The surface this binder covers is mostly loop. One acidic, glycine-rich loop lies beside another that presents a proline and a phenylalanine, and helical residues border the patch. The target is a TIGR01244 family phosphatase from Betaproteobacteria, and the binder is a nanobody of 122 residues.

Here is the target: MNFPHRWLTEKLAIAGQITPNELAEIEQAGIKSVICNRPDGEGGHQQPTAEELRAAAAALNIQFAYLPISPFGGTPAQAIQLGNLMESMPAPMLVFCASGGRSMGLIGLASQLGHKLPT

And here is the starting nanobody: QWQLVESGGGLVQAGGSLRLSCTASGFIFSLLVMGWYRQTAGNEREWVAFITKDGNISYADSVKGRFTISRDNAKNTVYLQMNSLKPEDTAVYYCAATTDADSFGYAEDAYWGQGTPVTVSS

Predicted structure:
């Protein structure tokens, strides 16, 4: 994938904001699921909406989930929700927000609460 | 040193409206992301809306189309206009402030007000 990203495990990646065009690269990398942690509107008009990304993912047979985490941070309940998504959705998967920081933090909290990461 | 003071809560009938205000002091207000959370008994706080320093706005799905967030930097104040209120909107509403989301790490840097109760009767 030619956009900035980090693999936390062999089956779990994080990134900053992705675009509908980058979903083709994500599909070619073998990623089966994408989880969006960025609330719609946070980045203004240039930010793709979750629905635009969902439609592009569906066209590539990529599963898509929207779990928005506000700039004020995620909660333990949201970490449990993310943990459940990571356990149920097909791997490999990509989780993203504006820069990847909120996604990484929430994945860490989900792991601390006992959820298995895709490996 | 810093303060976030909410006002405008109260009792209202379903279908009614309320306007919440939060005045910030001890900050450079124009540099803050401002937002509203709410909390019902036995549950975690949930975000309702936020407005960035650049004026970008996001709403939770449950309030979209009914609530409007705005800010007045000259008054150091953020507002939440709540229309078409439902009994499910009954909660304590909290004002929140943080620096730009792209420039900080984990949520522990957020600042919170004391909350203002809103009760929506059927």
């Amino acid at each position: 994938m030619n956009f900035p990203h980090r693999w936390l495990t062999e089956k779990l990646a994080i990134a900053g904001q992705i675009t509908p065009n980058e979903l083709a690269e994500i599909e070619q990398a073998g990623i089966k699921s994408v989880i969006c942690n960025r609330p719609d509107g946070e980045g203004g008009h240039q930010q793709p909406t979750a629905e635009e990304l969902r439609a592009a993912a569906a066209a590539l047979n990529i599963q898509f989930a929207y779990l928005p985490i506000s700039p004020f941070g995620g909660t333990p309940a949201q970490a449990i929700q993310l943990g459940n998504l990571m356990e149920s959705m097909p791997a490999p998967m990509l989780v993203f927000c504006a820069s990847g920081g909120r996604s990484m933090g929430l994945i860490g909290l989900a792991s601390q609460l006992g959820h298995k990461l895709p490996t | 040193q810093w303060q976030l003071v909410e006002s405008g809560g109260g009792l209202v009938q379903a279908g009614g409206s309320l306007r919440l205000s939060c005045t910030a002091s001890g900050f450079i207000f124009s540099l803050l992301v401002m937002g509203w959370y709410r909390q019902t008994a036995g549950n975690e706080r949930e975000w309702v809306a936020f407005i960035t320093k650049d004026g970008n706005i996001s709403y939770a799905d449950s309030v979209k189309g009914r609530f409007t967030i705005s800010r007045d930097n000259a008054k150091n104040t953020v507002y939440l206009q709540m229309n078409s209120l439902k009994p499910e909107d009954t909660a304590v509403y909290y004002c929140a402030a943080t620096t730009d989301a792209d420039s900080f790490g984990y949520a522990e840097d957020a600042y919170w007000g004391q909350g203002t109760p809103v009760t929506v009767s059927s």

Every structure and effect you will meet is computed, with each verdict coming from a prediction and none from an experiment. Numbering runs sequentially along each chain, with no antibody scheme. Each mutant is made from, and compared with, the best design so far, which we call the template.

At the start, the binder surrounds target Phe72 with Val33, Tyr37, Phe50, Ala96, Thr98 and Ala110. From CDR2, Asn56 and Ser58 form hydrogen bonds to the backbone of the acidic loop.

Carrying serine 58 to asparagine and alanine 97 to tryptophan, the nanobody is predicted to bind far worse than the template. Ser58 had bonded to the backbone of target Asp40, while Ala97 only grazed target Phe72. The mutant cannot be placed reliably, so we have no new contacts to read. Both side chains grow, which suggests crowding, but either could be responsible.

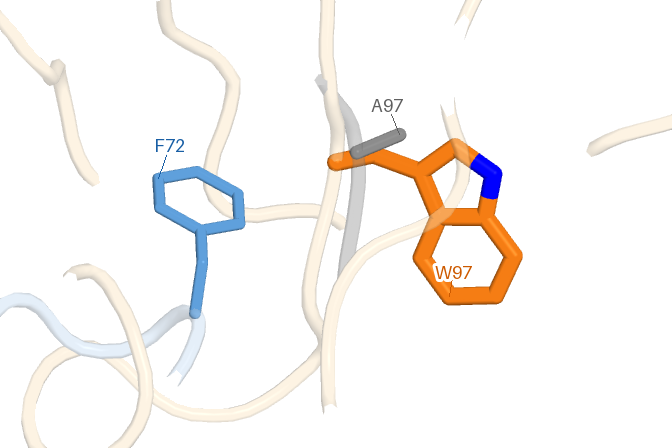
Alanine 97 to tryptophan near target Phe72, overlaid on the template's pose, with the old side chain gray, the new one orange and the target blue. Each close-up shows one of several predicted models, with close polar atoms joined by dashes; the text counts only contacts that most of the models share.

The model says aspartate 109 to glycine strengthens the interface. Neither residue at this CDR3 position keeps in contact with the target, so direct contacts don't explain the gain. Perhaps removing a charge or freeing the backbone lets the loop settle differently. Gly109 goes into the template.

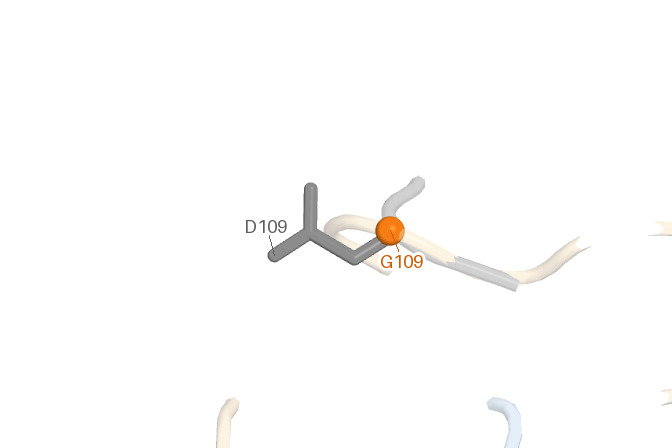
Aspartate 109 to glycine, with no target residue near enough to draw.

The predicted affinity conferred by isoleucine 57 to histidine roughly equals the template's. Both side chains merely skim target Asp40, Gly41 and Glu42, so this CDR2 side chain probably contributes little. We keep isoleucine.

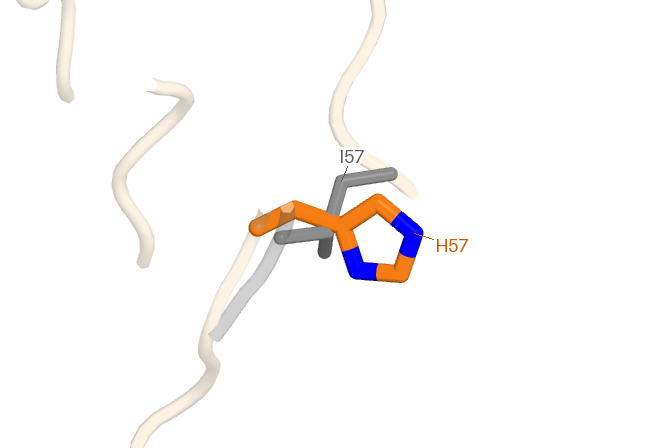
Isoleucine 57 to histidine, with no target residue within drawing range.

When phenylalanine 50 to proline, alanine 97 to tryptophan and phenylalanine 104 to tyrosine are modeled together, the complex is greatly destabilized, and no trustworthy arrangement emerges. Phe50 had rested against target Pro39, Glu42, Ser70, Pro71 and Phe72, while the other two hardly reached the target. Losing a ring that spans both loops is a plausible cause, though the three mutations aren't separated.

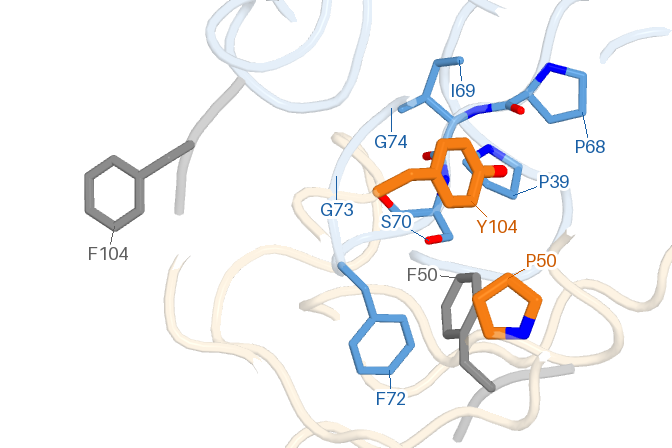
Phenylalanine 50 to proline and phenylalanine 104 to tyrosine, overlaid on the template's pose, with target Pro39, Ser70 and Phe72.

After aspartate 102 to glutamine, the binder is expected to hold on about as tightly as the template. Asp102, in CDR3, had a hydrogen bond to target Ser99 and a salt bridge with target Arg102. Neutral glutamine simply lies against Ser99, while binder Tyr106 gains contact with target Gly74. The gains may offset the losses, and aspartate stays.

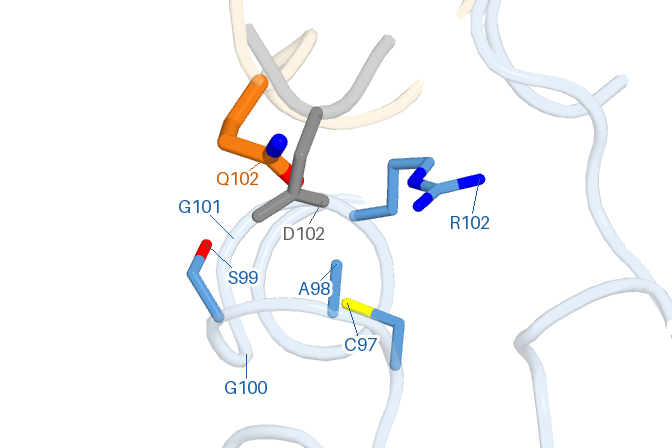
Aspartate 102 to glutamine beside target Ala98, Ser99 and Arg102.

Carrying methionine 34 to phenylalanine, serine 58 to arginine and glycine 105 to glutamine, the binder is severely impaired in predicted binding and has no dependable placement. Met34 had brushed target Phe72, and binder Gly105 had brushed the helix around target Arg102. Arginine may be too long to reproduce serine's bond to target Asp40, but we can't assign the blame here.

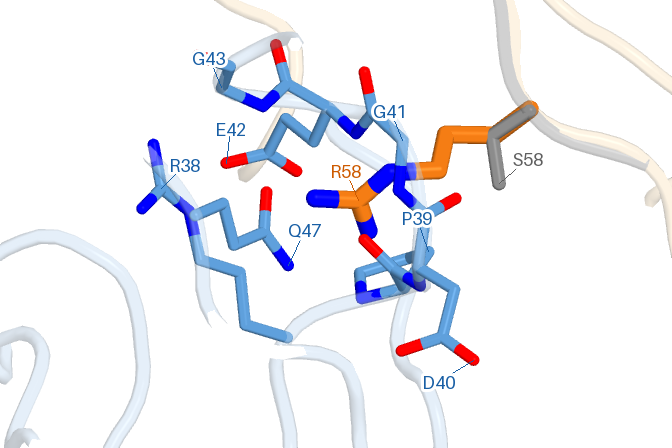
Serine 58 to arginine, superimposed on the template's pose near target Pro39, Asp40 and Gly41.

The model says glycine 35 to isoleucine, serine 58 to phenylalanine and phenylalanine 104 to asparagine together weaken the interface sharply, leaving its geometry uncertain. Phenylalanine has no hydroxyl to offer target Asp40, and isoleucine adds bulk where Gly35 sat close to target Phe72. Either could hurt, as could the change at 104, whose ring had only grazed target Arg102.

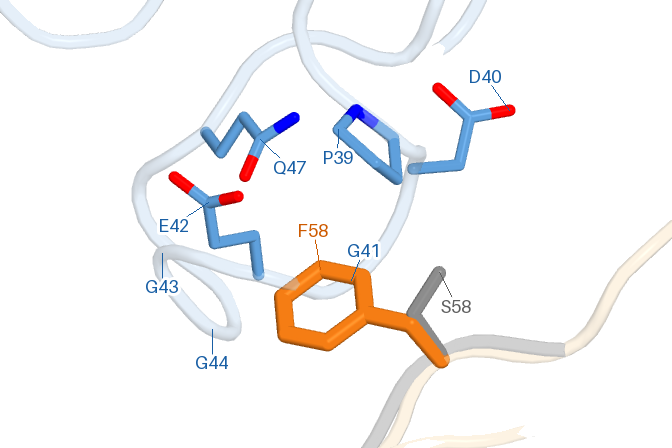
Serine 58 to phenylalanine, superimposed on the template's pose near target Asp40, Gly41 and Glu42.

The computed affinity conferred by isoleucine 57 to proline, glycine 105 to phenylalanine and tyrosine 106 to phenylalanine trails the template's by a wide margin. Of the three, only Tyr106 had a firm contact, against target Gly105, and the mutant gives no credible complex to inspect. Introducing proline and replacing glycine both restrict the backbone, so the binder's loops may be distorted.

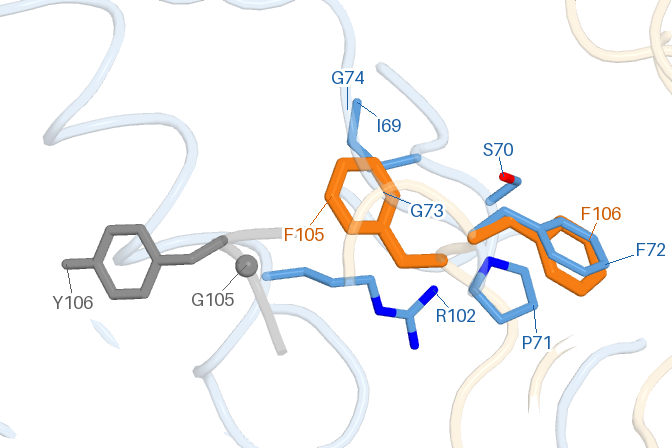
Glycine 105 and tyrosine 106, each to phenylalanine, laid on the template's pose with target Phe72, Gly74 and Arg102.

When alanine 101 to proline and phenylalanine 104 to proline are modeled, the complex is stabilized. Ala101 had scarcely reached target Pro71 and Arg102, whereas Pro101 sits against the first and makes a backbone hydrogen bond with the second. Position 104 remains peripheral. The contacts point toward Pro101, whose ring may also steady CDR3, but the gain belongs to the pair, and both enter the template.

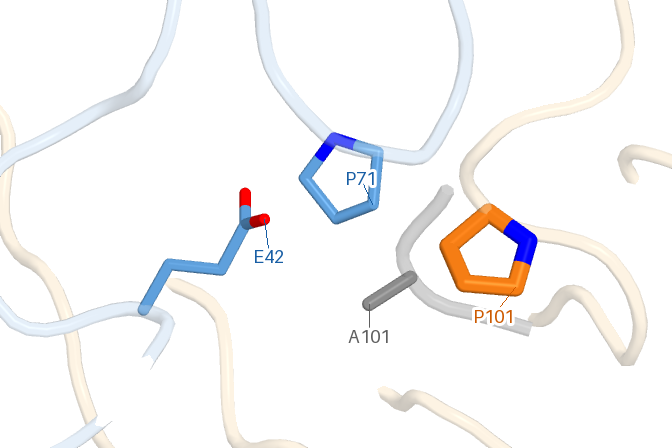
Alanine 101 to proline with target Glu42 and Pro71.

After proline 104 back to phenylalanine, tyrosine 106 to phenylalanine and alanine 107 to leucine, the binder is predicted to grip more tightly than the template. Phe104 now leans on target Gly101, which proline only skimmed. In that template Tyr106 lay against target Leu109, and Phe106 adds target Gly74, Gly105 and Leu106. Leu107 covers target Phe72, Gly73 and Thr75, where alanine hardly reached Phe72.

Binder Pro101 loses its packing against target Pro71, but the wider hydrophobic coverage seems to outweigh that. Glycines leave backbone exposed for a ring to lie on, and leucines suit a nonpolar partner. We can't divide the credit, and all three mutations are carried forward.

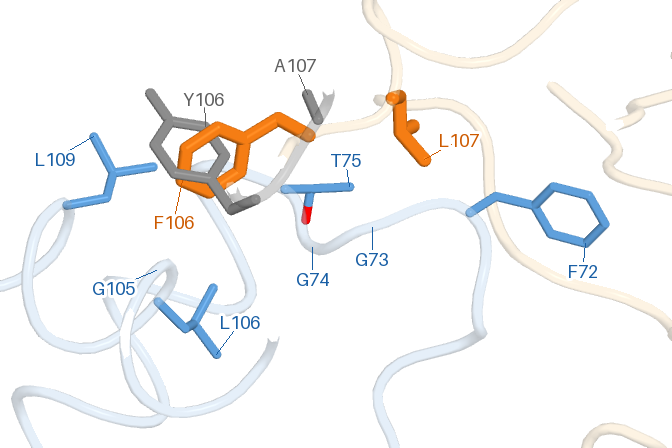
Tyrosine 106 to phenylalanine and alanine 107 to leucine among target Phe72, Gly74, Leu106 and Leu109.

Carrying phenylalanine 50 to asparagine and asparagine 56 to threonine, the binder is heavily impaired in modeled binding, and its position becomes unclear. A small polar group replaces the ring bridging the two target loops. Threonine may also fall short of the backbone of target Glu42, where Asn56 had bonded. Either loss could loosen CDR2.

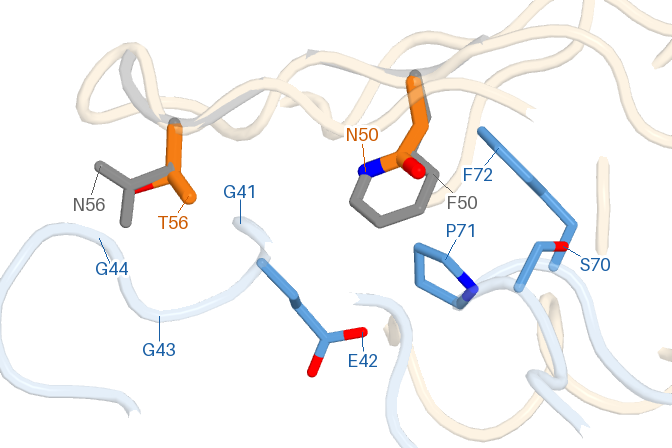
Phenylalanine 50 to asparagine and asparagine 56 to threonine, laid on the template's pose with target Glu42, Pro71 and Phe72.

The model says serine 58 to lysine greatly weakens the interface, and it finds no convincing way to seat the binder. This time position 58 changes alone. You might expect a positive charge to suit an acidic loop, but serine's partner is the backbone of target Asp40. The likely requirement is a short hydrogen bonding group in a confined space.

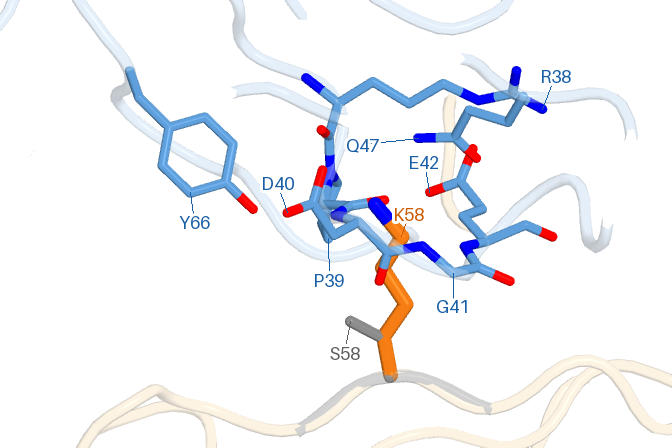
Serine 58 to lysine, overlaid on the template's pose near target Arg38, Asp40 and Glu42.

The predicted affinity conferred by valine 33 to isoleucine and isoleucine 57 to proline falls far below the template's. In CDR1, Ile33 keeps valine's contacts with target Pro71 and Phe72, and binder Pro101 regains its packing against Pro71. But Pro57 grazes only target Gly41, and its neighbor Asn56 loses both its hydrogen bond and its packing with target Glu42. Since histidine was tolerated at 57, proline may be bending the CDR2 backbone, although Ile33 isn't cleared.

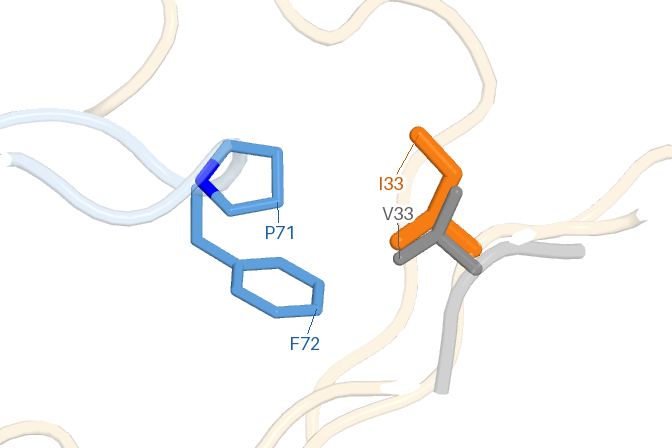
Valine 33 to isoleucine beside target Pro71 and Phe72.

When valine 33 to threonine and glutamate 108 to proline are modeled, the complex is strongly destabilized. The more polar Thr33 keeps target Pro71 but loses Phe72. Position 108 has no lasting contact before or after, yet binder Phe104 comes off target Gly101, and binder Phe106 comes off target Gly74 and Gly105. Proline may reshape CDR3 while threonine weakens the central packing.

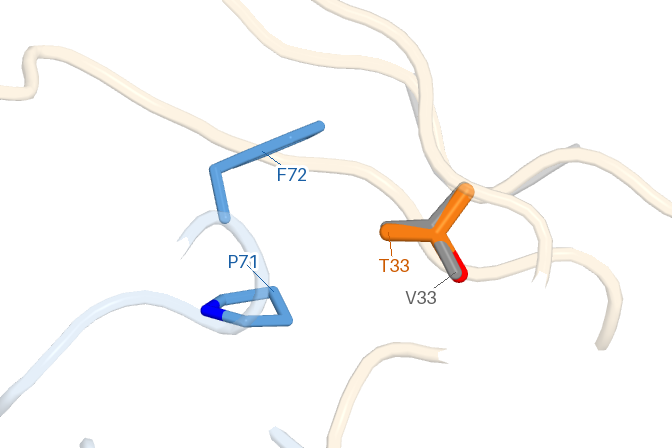
Valine 33 to threonine beside target Pro71 and Phe72.

After serine 58 to asparagine, proline 101 to alanine and phenylalanine 104 to tyrosine, the binder is expected to hold on far more loosely, with no reliable structure to examine. Pro101 had only light contacts, Phe104 lay on target Gly101, and Ser58 bonded to target Asp40. Losing serine is the natural suspect, given the lysine result, but the other mutations may contribute.

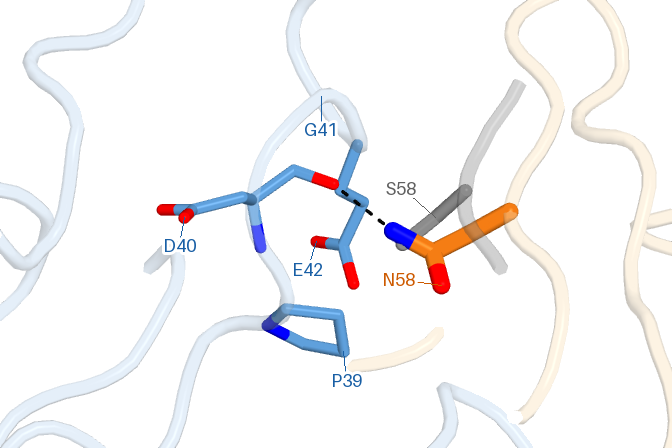
Serine 58 to asparagine with target Pro39, Asp40, Gly41 and Glu42.

The best design overall therefore carries aspartate 109 to glycine, alanine 101 to proline, tyrosine 106 to phenylalanine and alanine 107 to leucine, with position 104 back at phenylalanine. It is predicted to bind far better than the starting nanobody, and its interface is modeled with confidence.

Here is its sequence: QWQLVESGGGLVQAGGSLRLSCTASGFIFSLLVMGWYRQTAGNEREWVAFITKDGNISYADSVKGRFTISRDNAKNTVYLQMNSLKPEDTAVYYCAATTDPDSFGFLEGAYWGQGTPVTVSS

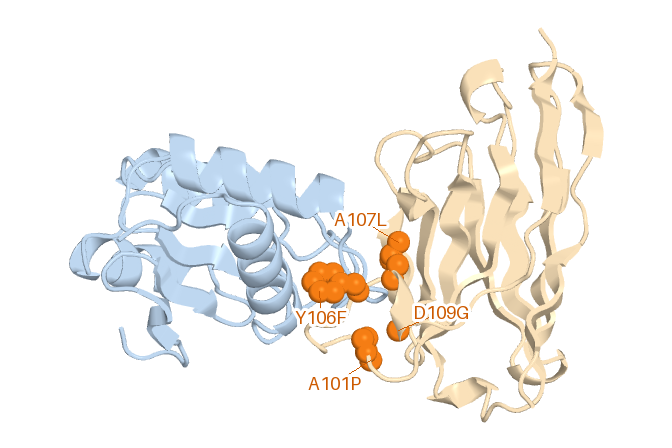
The whole final complex, with the target pale blue, the binder pale orange and side chains that differ from the start as orange spheres.

So what does this target want? The predictions favor a largely nonpolar cradle for its Pro71 and Phe72, built from binder Val33, Tyr37, Phe50 and Leu107, with Trp47 alongside. They favor short polar side chains, Asn56 and especially Ser58, against the backbone of the acidic loop. Binder Tyr37 and Glu44 add hydrogen bonds to target Ser70 and Thr75, though neither was varied. In CDR3, the favored combination lays Phe104 and Phe106 against the target's helix, with proline at 101 and glycine at 109, while the salt bridge from binder Asp102 appears dispensable.

The predictions argue against a larger residue at binder position 58. Less directly, because those mutations came in groups, they argue against losing the ring at 50, replacing valine at 33, adding bulk at 35, 97 or 105, and putting proline at 57 or 108, next to residues that hold the target.